The target was thioredoxin from Eimeriidae: MPSQLVKSAQEYDAATQEGTVVVTFFATWNGPSRQIKPFVEEQSNKKEYANFKFVQVDADECPELTEREDVSSMPTLKIYKNGKCIQNLAGANVNTVSECLKKLIQAN

The starting nanobody, numbered sequentially along its chain, was: QVQLQESGGGLVQPGGSLRLSCAASGDISSFEPMGWYRQSPGKQRELVATILSDGSTRHVYSVKGRFTISRENAKNAWYLQMNSLKPEDTGVYYCHAYPRGFRRSWGQGTQVTVSS

Folding the sequences together gives this model.
Amino acid sequence: MPSQLVKSAQEYDAATQEGTVVVTFFATWNGPSRQIKPFVEEQSNKKEYANFKFVQVDADECPELTEREDVSSMPTLKIYKNGKCIQNLAGANVNTVSECLKKLIQAN
Amino acid sequence: QVQLQESGGGLVQPGGSLRLSCAASGDISSFEPMGWYRQSPGKQRELVATILSDGSTRHVYSVKGRFTISRENAKNAWYLQMNSLKPEDTGVYYCHAYPRGFRRSWGQGTQVTVSS
Repeated sequence: MPSQLVKSAQEYDAATQEGTVVVTFFATWNGPSRQIKPFVEEQSNKKEYANFKFVQVDADECPELTEREDVSSMPTLKIYKNGKCIQNLAGANVNTVSECLKKLIQAN
Repeated sequence: QVQLQESGGGLVQPGGSLRLSCAASGDISSFEPMGWYRQSPGKQRELVATILSDGSTRHVYSVKGRFTISRENAKNAWYLQMNSLKPEDTGVYYCHAYPRGFRRSWGQGTQVTVSS
């Protein structure tokens, strides 16, 4: 499924309320964010992740949300299951994201 | 935690200019990004402009060509030159920094009012 770019705390809360939701906090100035963002988008289109909802947050456009969610490193990946944050990957990279998504499928 | 202090706000007529300054309590040479945000009552803060350590800048569309962000590492400061001001630019302007390895840091805000 194509990822959703969230632009407010209200949209974020609505987007993370149900199901398995993969959130990427990114910053356009951040080298690792520029590498991880297209990787996560590529994963979002794979059949094995078709039941996951992918959400992205631009940390500079949403500074208060980023602060509220205690995001201190870029990029950060968060996993929600039915409204509860079950994973927080500060300083996420291709390898840690890939492993996290694979384990999330296996936990079914 | 770096402390930030804004100055340079005030009342100005449409078409006028203001220069905002942000002074940091410490060395800013490693900060990336440094920026300016603004807030109208009842709304969340919105991005105005950012500047990176390599001098590259980002300005939101509504201020492009009118506002210019700059930095002066020797003075531990960065600035927002605001030209051709419009009533829509009215708000509280906050400087913001994202020091590497630290939480975001905000100033206390300076009021900019554009009104005849």

All structures and outcomes here were computed, so every statement about binding is a prediction, not a measurement.

The first variant, Y98L + F102I + R103E, gave a predicted loss against the starting nanobody. It shrank two aromatic side chains in CDR3 and reversed a charge there. Neither sequence could be placed reliably on the target, so contacts could not explain the difference.

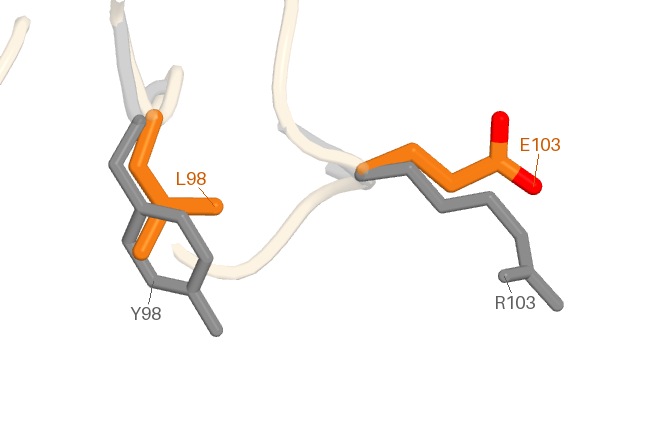
Y98L and R103E, with the old binder laid onto the new pose and old side chains gray, new ones orange and target residues blue in all close-ups, though none lies near enough to appear here. Here and below, any dashes link polar atoms that lie close in one sampled model; a bond that most other predictions lack is treated as absent in the text.

E32W + R103H also brought a predicted loss. It removed an acid from CDR1 and an arginine from CDR3, but the binding position stayed uncertain. The starting sequence remained the working design.

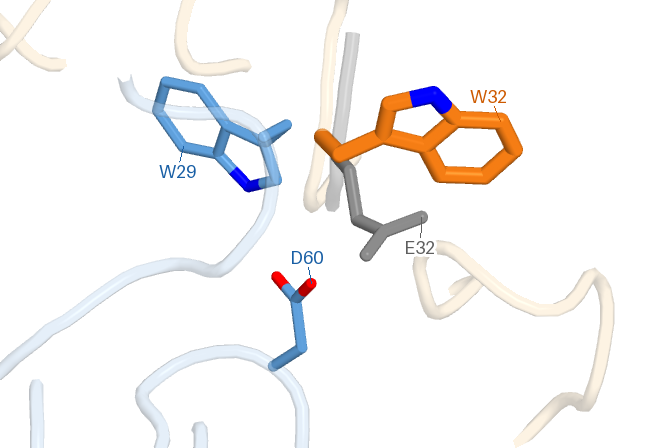
E32W near target W29 and D60, with the old binder laid onto the new pose.

Y98W, alone in CDR3, produced a predicted gain and became the working design. With tyrosine there had been no dependable pose, whereas tryptophan lay against the target's loop residues W29, A59, S72 and M74. Its larger double ring probably bridged this partly nonpolar patch and anchored the nanobody.

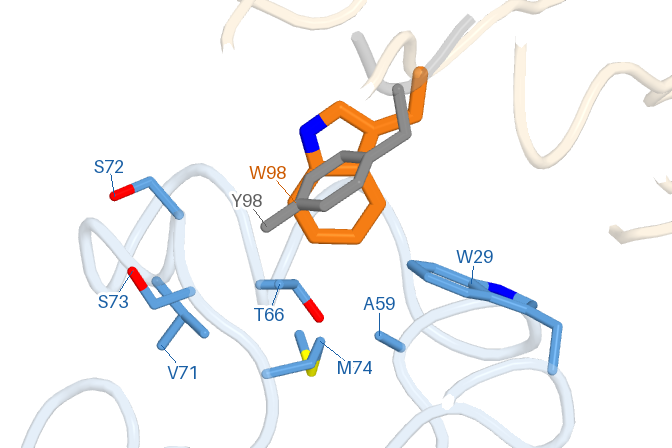
Y98W among target W29, A59, S72 and M74.

A large predicted gain followed from P33A + L52A + F102A, and all three replacements were carried forward. Binder positions 33 in CDR1 and 52 in CDR2 rested on target W29 both before and after. In CDR3, F102 had made no consistent contact, and A102 just grazed target S72. Smaller side chains may have let the surfaces fit more closely, although this variant could not divide the credit.

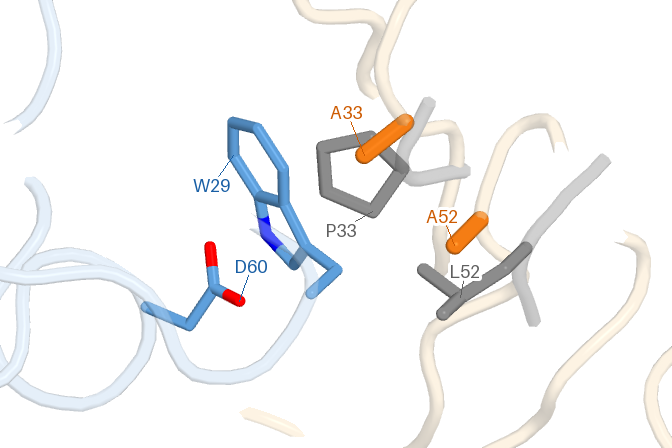
P33A and L52A beside target W29 and D60.

T50N + A102L + R103K left predicted binding essentially unchanged and was not adopted. In CDR2, N50 formed a hydrogen bond to target D60, which threonine had only brushed. L102 lost the faint contact with target S72, while K103 preserved the arginine's salt bridge to target D70, as expected of another long, positive side chain.

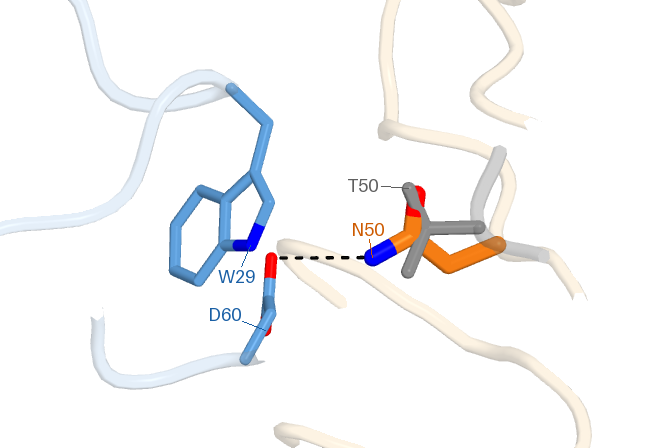
T50N with target W29 and D60.

G101S made no appreciable predicted difference. The CDR3 glycine had lacked a steady contact, and serine merely skimmed target S72, apparently too little to matter. The working design kept glycine.

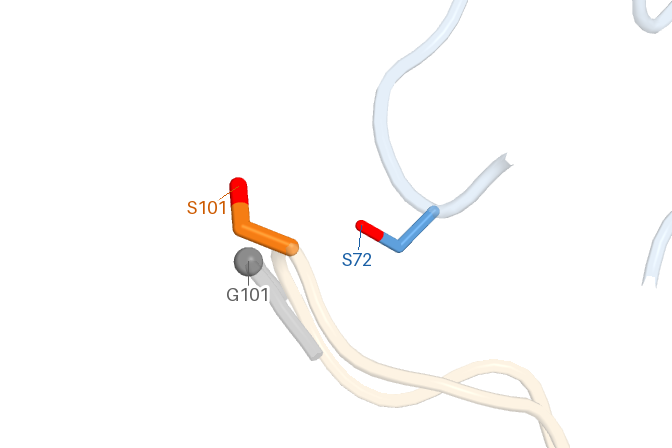
G101S next to target S72.

A102Q was likewise neutral in prediction and was set aside. Glutamine touched target S72 as lightly as alanine had, suggesting that the extra length found no useful partner. Binder W98 acquired a hydrogen bond to target D60 without any overall benefit.

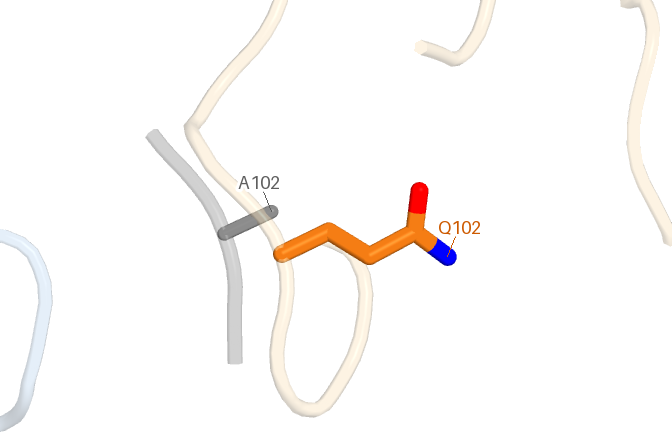
A102Q, with no target residue near enough to be drawn.

Restoring the CDR2 leucine with A52L caused a predicted loss. Both side chains lay against target W29, but with leucine, binder R58 lost its salt bridges to target D58 and E61 and came near the like-charged target R34. Binder W98 also left target A59. New contacts, from binder Y37 to target D60 and binder R103 to target S72, did not compensate. The bulkier residue probably shifted the whole nanobody, and this single replacement showed that A52 had value of its own.

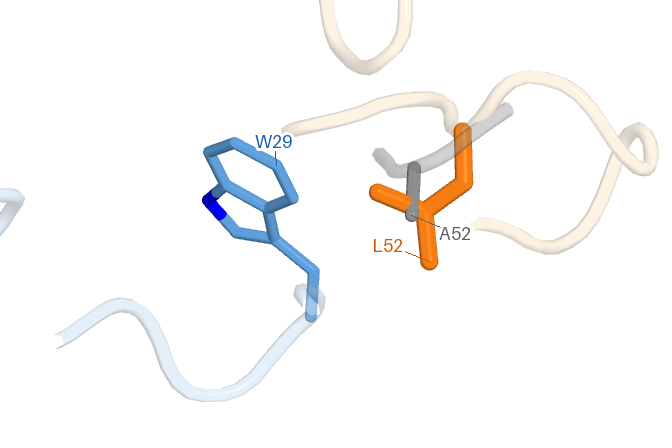
A52L against target W29.

R58Y + W98L + R103Q led to a large predicted loss. In the working design, R58 in CDR2 paired with target D58 and E61, and R103 paired with target D70. W98 covered its loop patch and hydrogen-bonded to the backbone of target S72. With both charges and the large ring gone, no reliable pose remained, and no single replacement could be blamed.

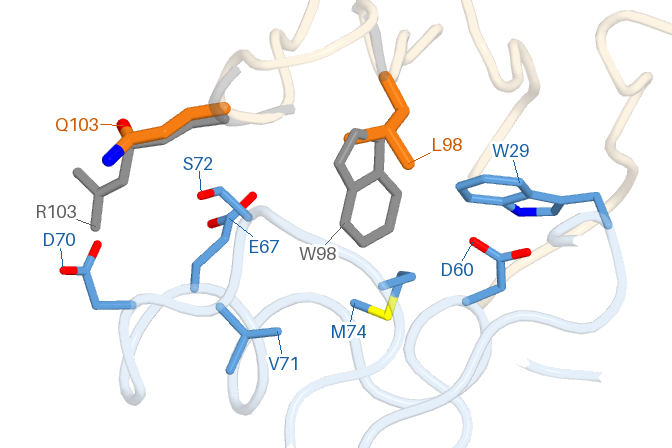
W98L and R103Q near target W29, D70, S72 and M74, with the variant laid onto the earlier design's pose.

The predicted loss from A33S + R58G + R103Y was also large. The same two arginines gave up their acidic partners, and a polar hydroxyl was added where A33 had met target W29. The model could no longer settle on a pose even with W98 present, which suggested that the tryptophan alone was not enough.

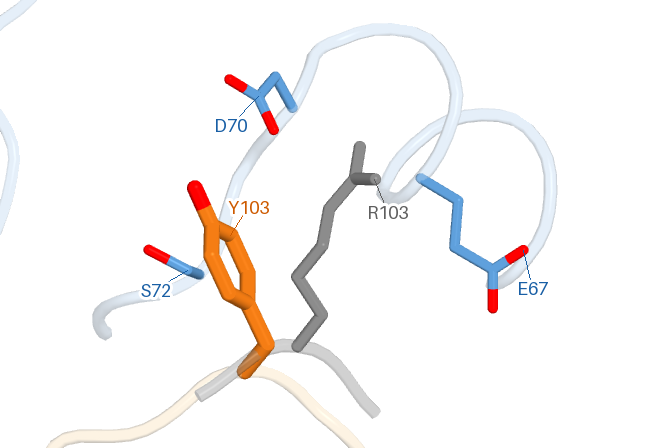
R103Y near target E67, D70 and S72.

W98Y + R104L incurred a large predicted loss. Tyrosine kept only target W29 among the tryptophan's partners. In CDR3, R104 had formed a salt bridge with target D60, hydrogen-bonded to the backbone of target A59, and rested on the helical target residues P63 and E67. Leucine, whose side chain can make neither polar interaction, retained only the contact with E67.

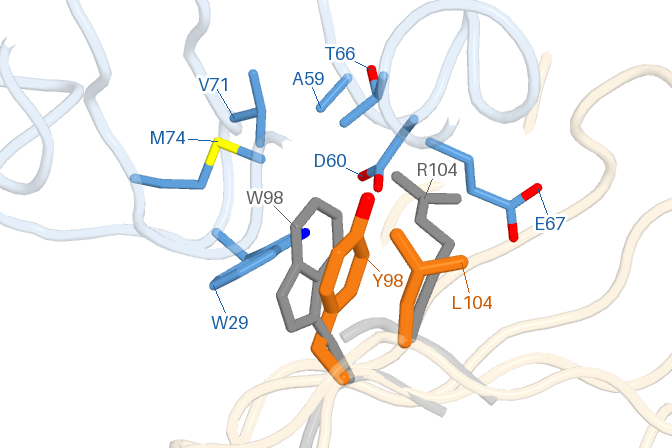
W98Y and R104L with target W29, A59, D60, E67 and M74.

For W98Y + A102F, the result was a predicted loss. Y98 again reached only target W29, and F102 lost the alanine's light touch on target S72. Since position 102 had tolerated glutamine, the smaller ring at 98 was the likelier cause, though a cost from phenylalanine could not be excluded.

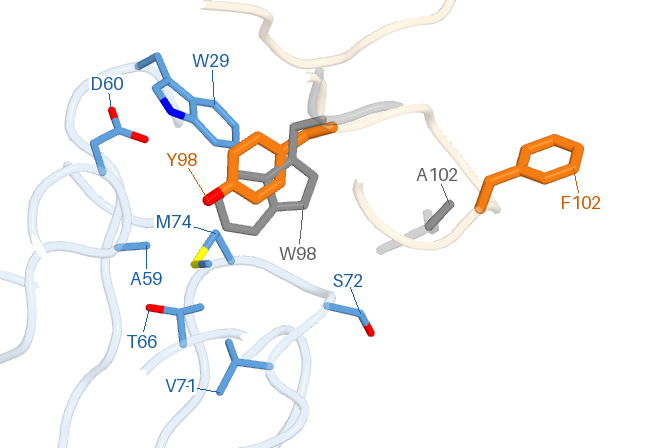
W98Y and A102F with target W29, A59, S72 and M74.

A33Y + R58Y resulted in a large predicted loss, with no trustworthy pose. Tyrosine at 33 may have crowded target W29, where alanine had fitted. Tyrosine at 58 had no positive charge to offer target D58 and E61. Either effect could have dislodged the binder.

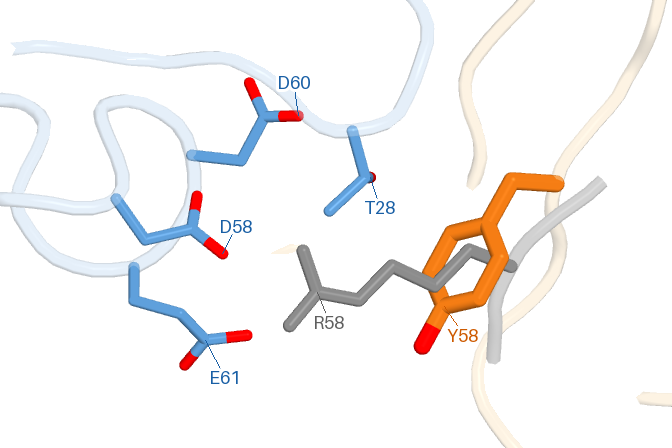
R58Y near target T28, D58, D60 and E61.

With A52I + R103S came a large predicted loss. Isoleucine still met target W29, but serine traded the salt bridge to target D70 for a glancing contact with target S72. Binder R58 lost target D58 and binder R104 left target E67, while binder Y37 gained a hydrogen bond to target D60. The resemblance to A52L suggested that bulk at 52 again disturbed the fit, perhaps compounded by the missing charge.

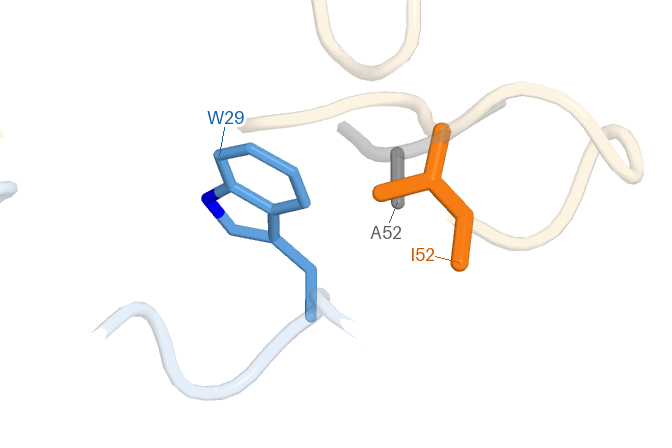
A52I against target W29.

P99G + R104Q yielded a predicted gain and became the working design. CDR3 position 99 made no steady contact as either residue. Q104 gave up the arginine's contacts with target A59, D60 and E67, but stayed on target P63 and hydrogen-bonded to its backbone. Binder T50 now packed against target D60, and binder W98 hydrogen-bonded to that aspartate. Binder A102 settled onto target S72 as W98 left it, and binder W106 lost a hydrogen bond to target E67. A more flexible loop and a shorter polar side chain may have allowed better seating, but neither replacement was tested alone.

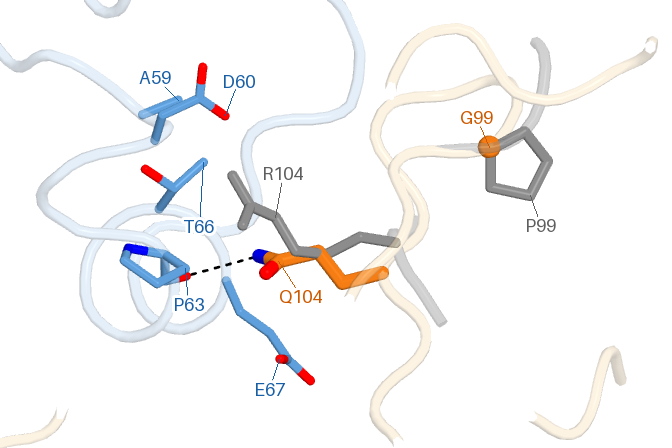
R104Q and P99G with target A59, D60, P63 and E67.

G101D + A102E gave a large predicted loss and was discarded. Binder G101 had brushed target V71, S72 and S73, and A102 had rested on S72. With two acids there, the pose became uncertain, possibly through repulsion from nearby target D70 or crowding against the loop.

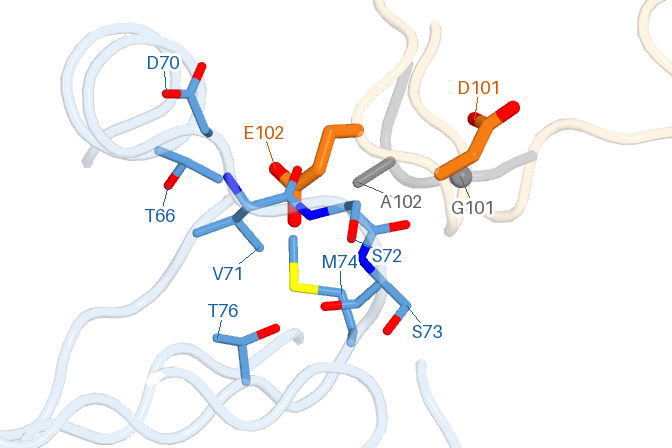
A102E and G101D near target D70, V71, S72 and S73, with the variant laid onto the earlier design's pose.

The best design overall carried P33A + L52A + Y98W + P99G + F102A + R104Q. It had a confidently modelled interface and a large predicted gain over the start, and its sequence was: QVQLQESGGGLVQPGGSLRLSCAASGDISSFEAMGWYRQSPGKQRELVATIASDGSTRHVYSVKGRFTISRENAKNAWYLQMNSLKPEDTGVYYCHAWGRGARQSWGQGTQVTVSS

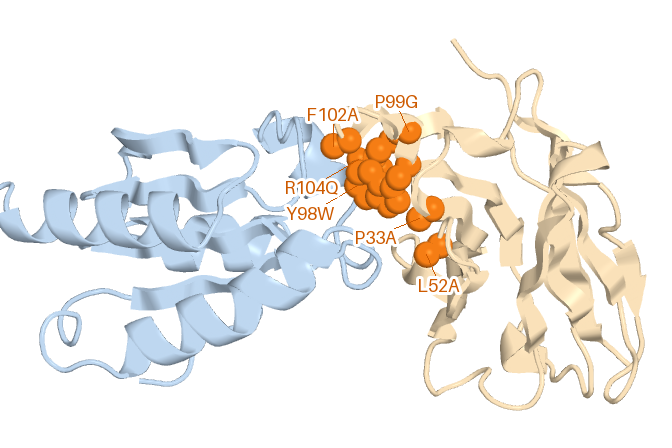
The final complex, with the target pale blue, the binder pale orange and side chains differing from the start as orange spheres.

For this target, the predictions favored tryptophan at binder position 98, where it finally spanned target W29, A59, T66 and M74 and hydrogen-bonded to D60. Around target W29, which binder E32 also touched, they favored alanine at 33 and 52, with the clearest evidence at 52.

The target's acidic surface appeared to suit positive partners. Binder R58 paired with target D58, D60 and E61, and framework R45 with target E64. Every variant lacking R58 or a positive residue at 103 was a predicted loss, although each carried other replacements and R103 made no steady contact in the final model. At 104, neutral glutamine was favored, together with glycine at 99. Q104 joined framework Y37 and W106 on target P63, while binder Y37, L47 and T50 surrounded target D60.

The predictions argued against a smaller side chain at binder position 98, added bulk at 52, removal of the charge at 58, and a pair of acids at 101 and 102.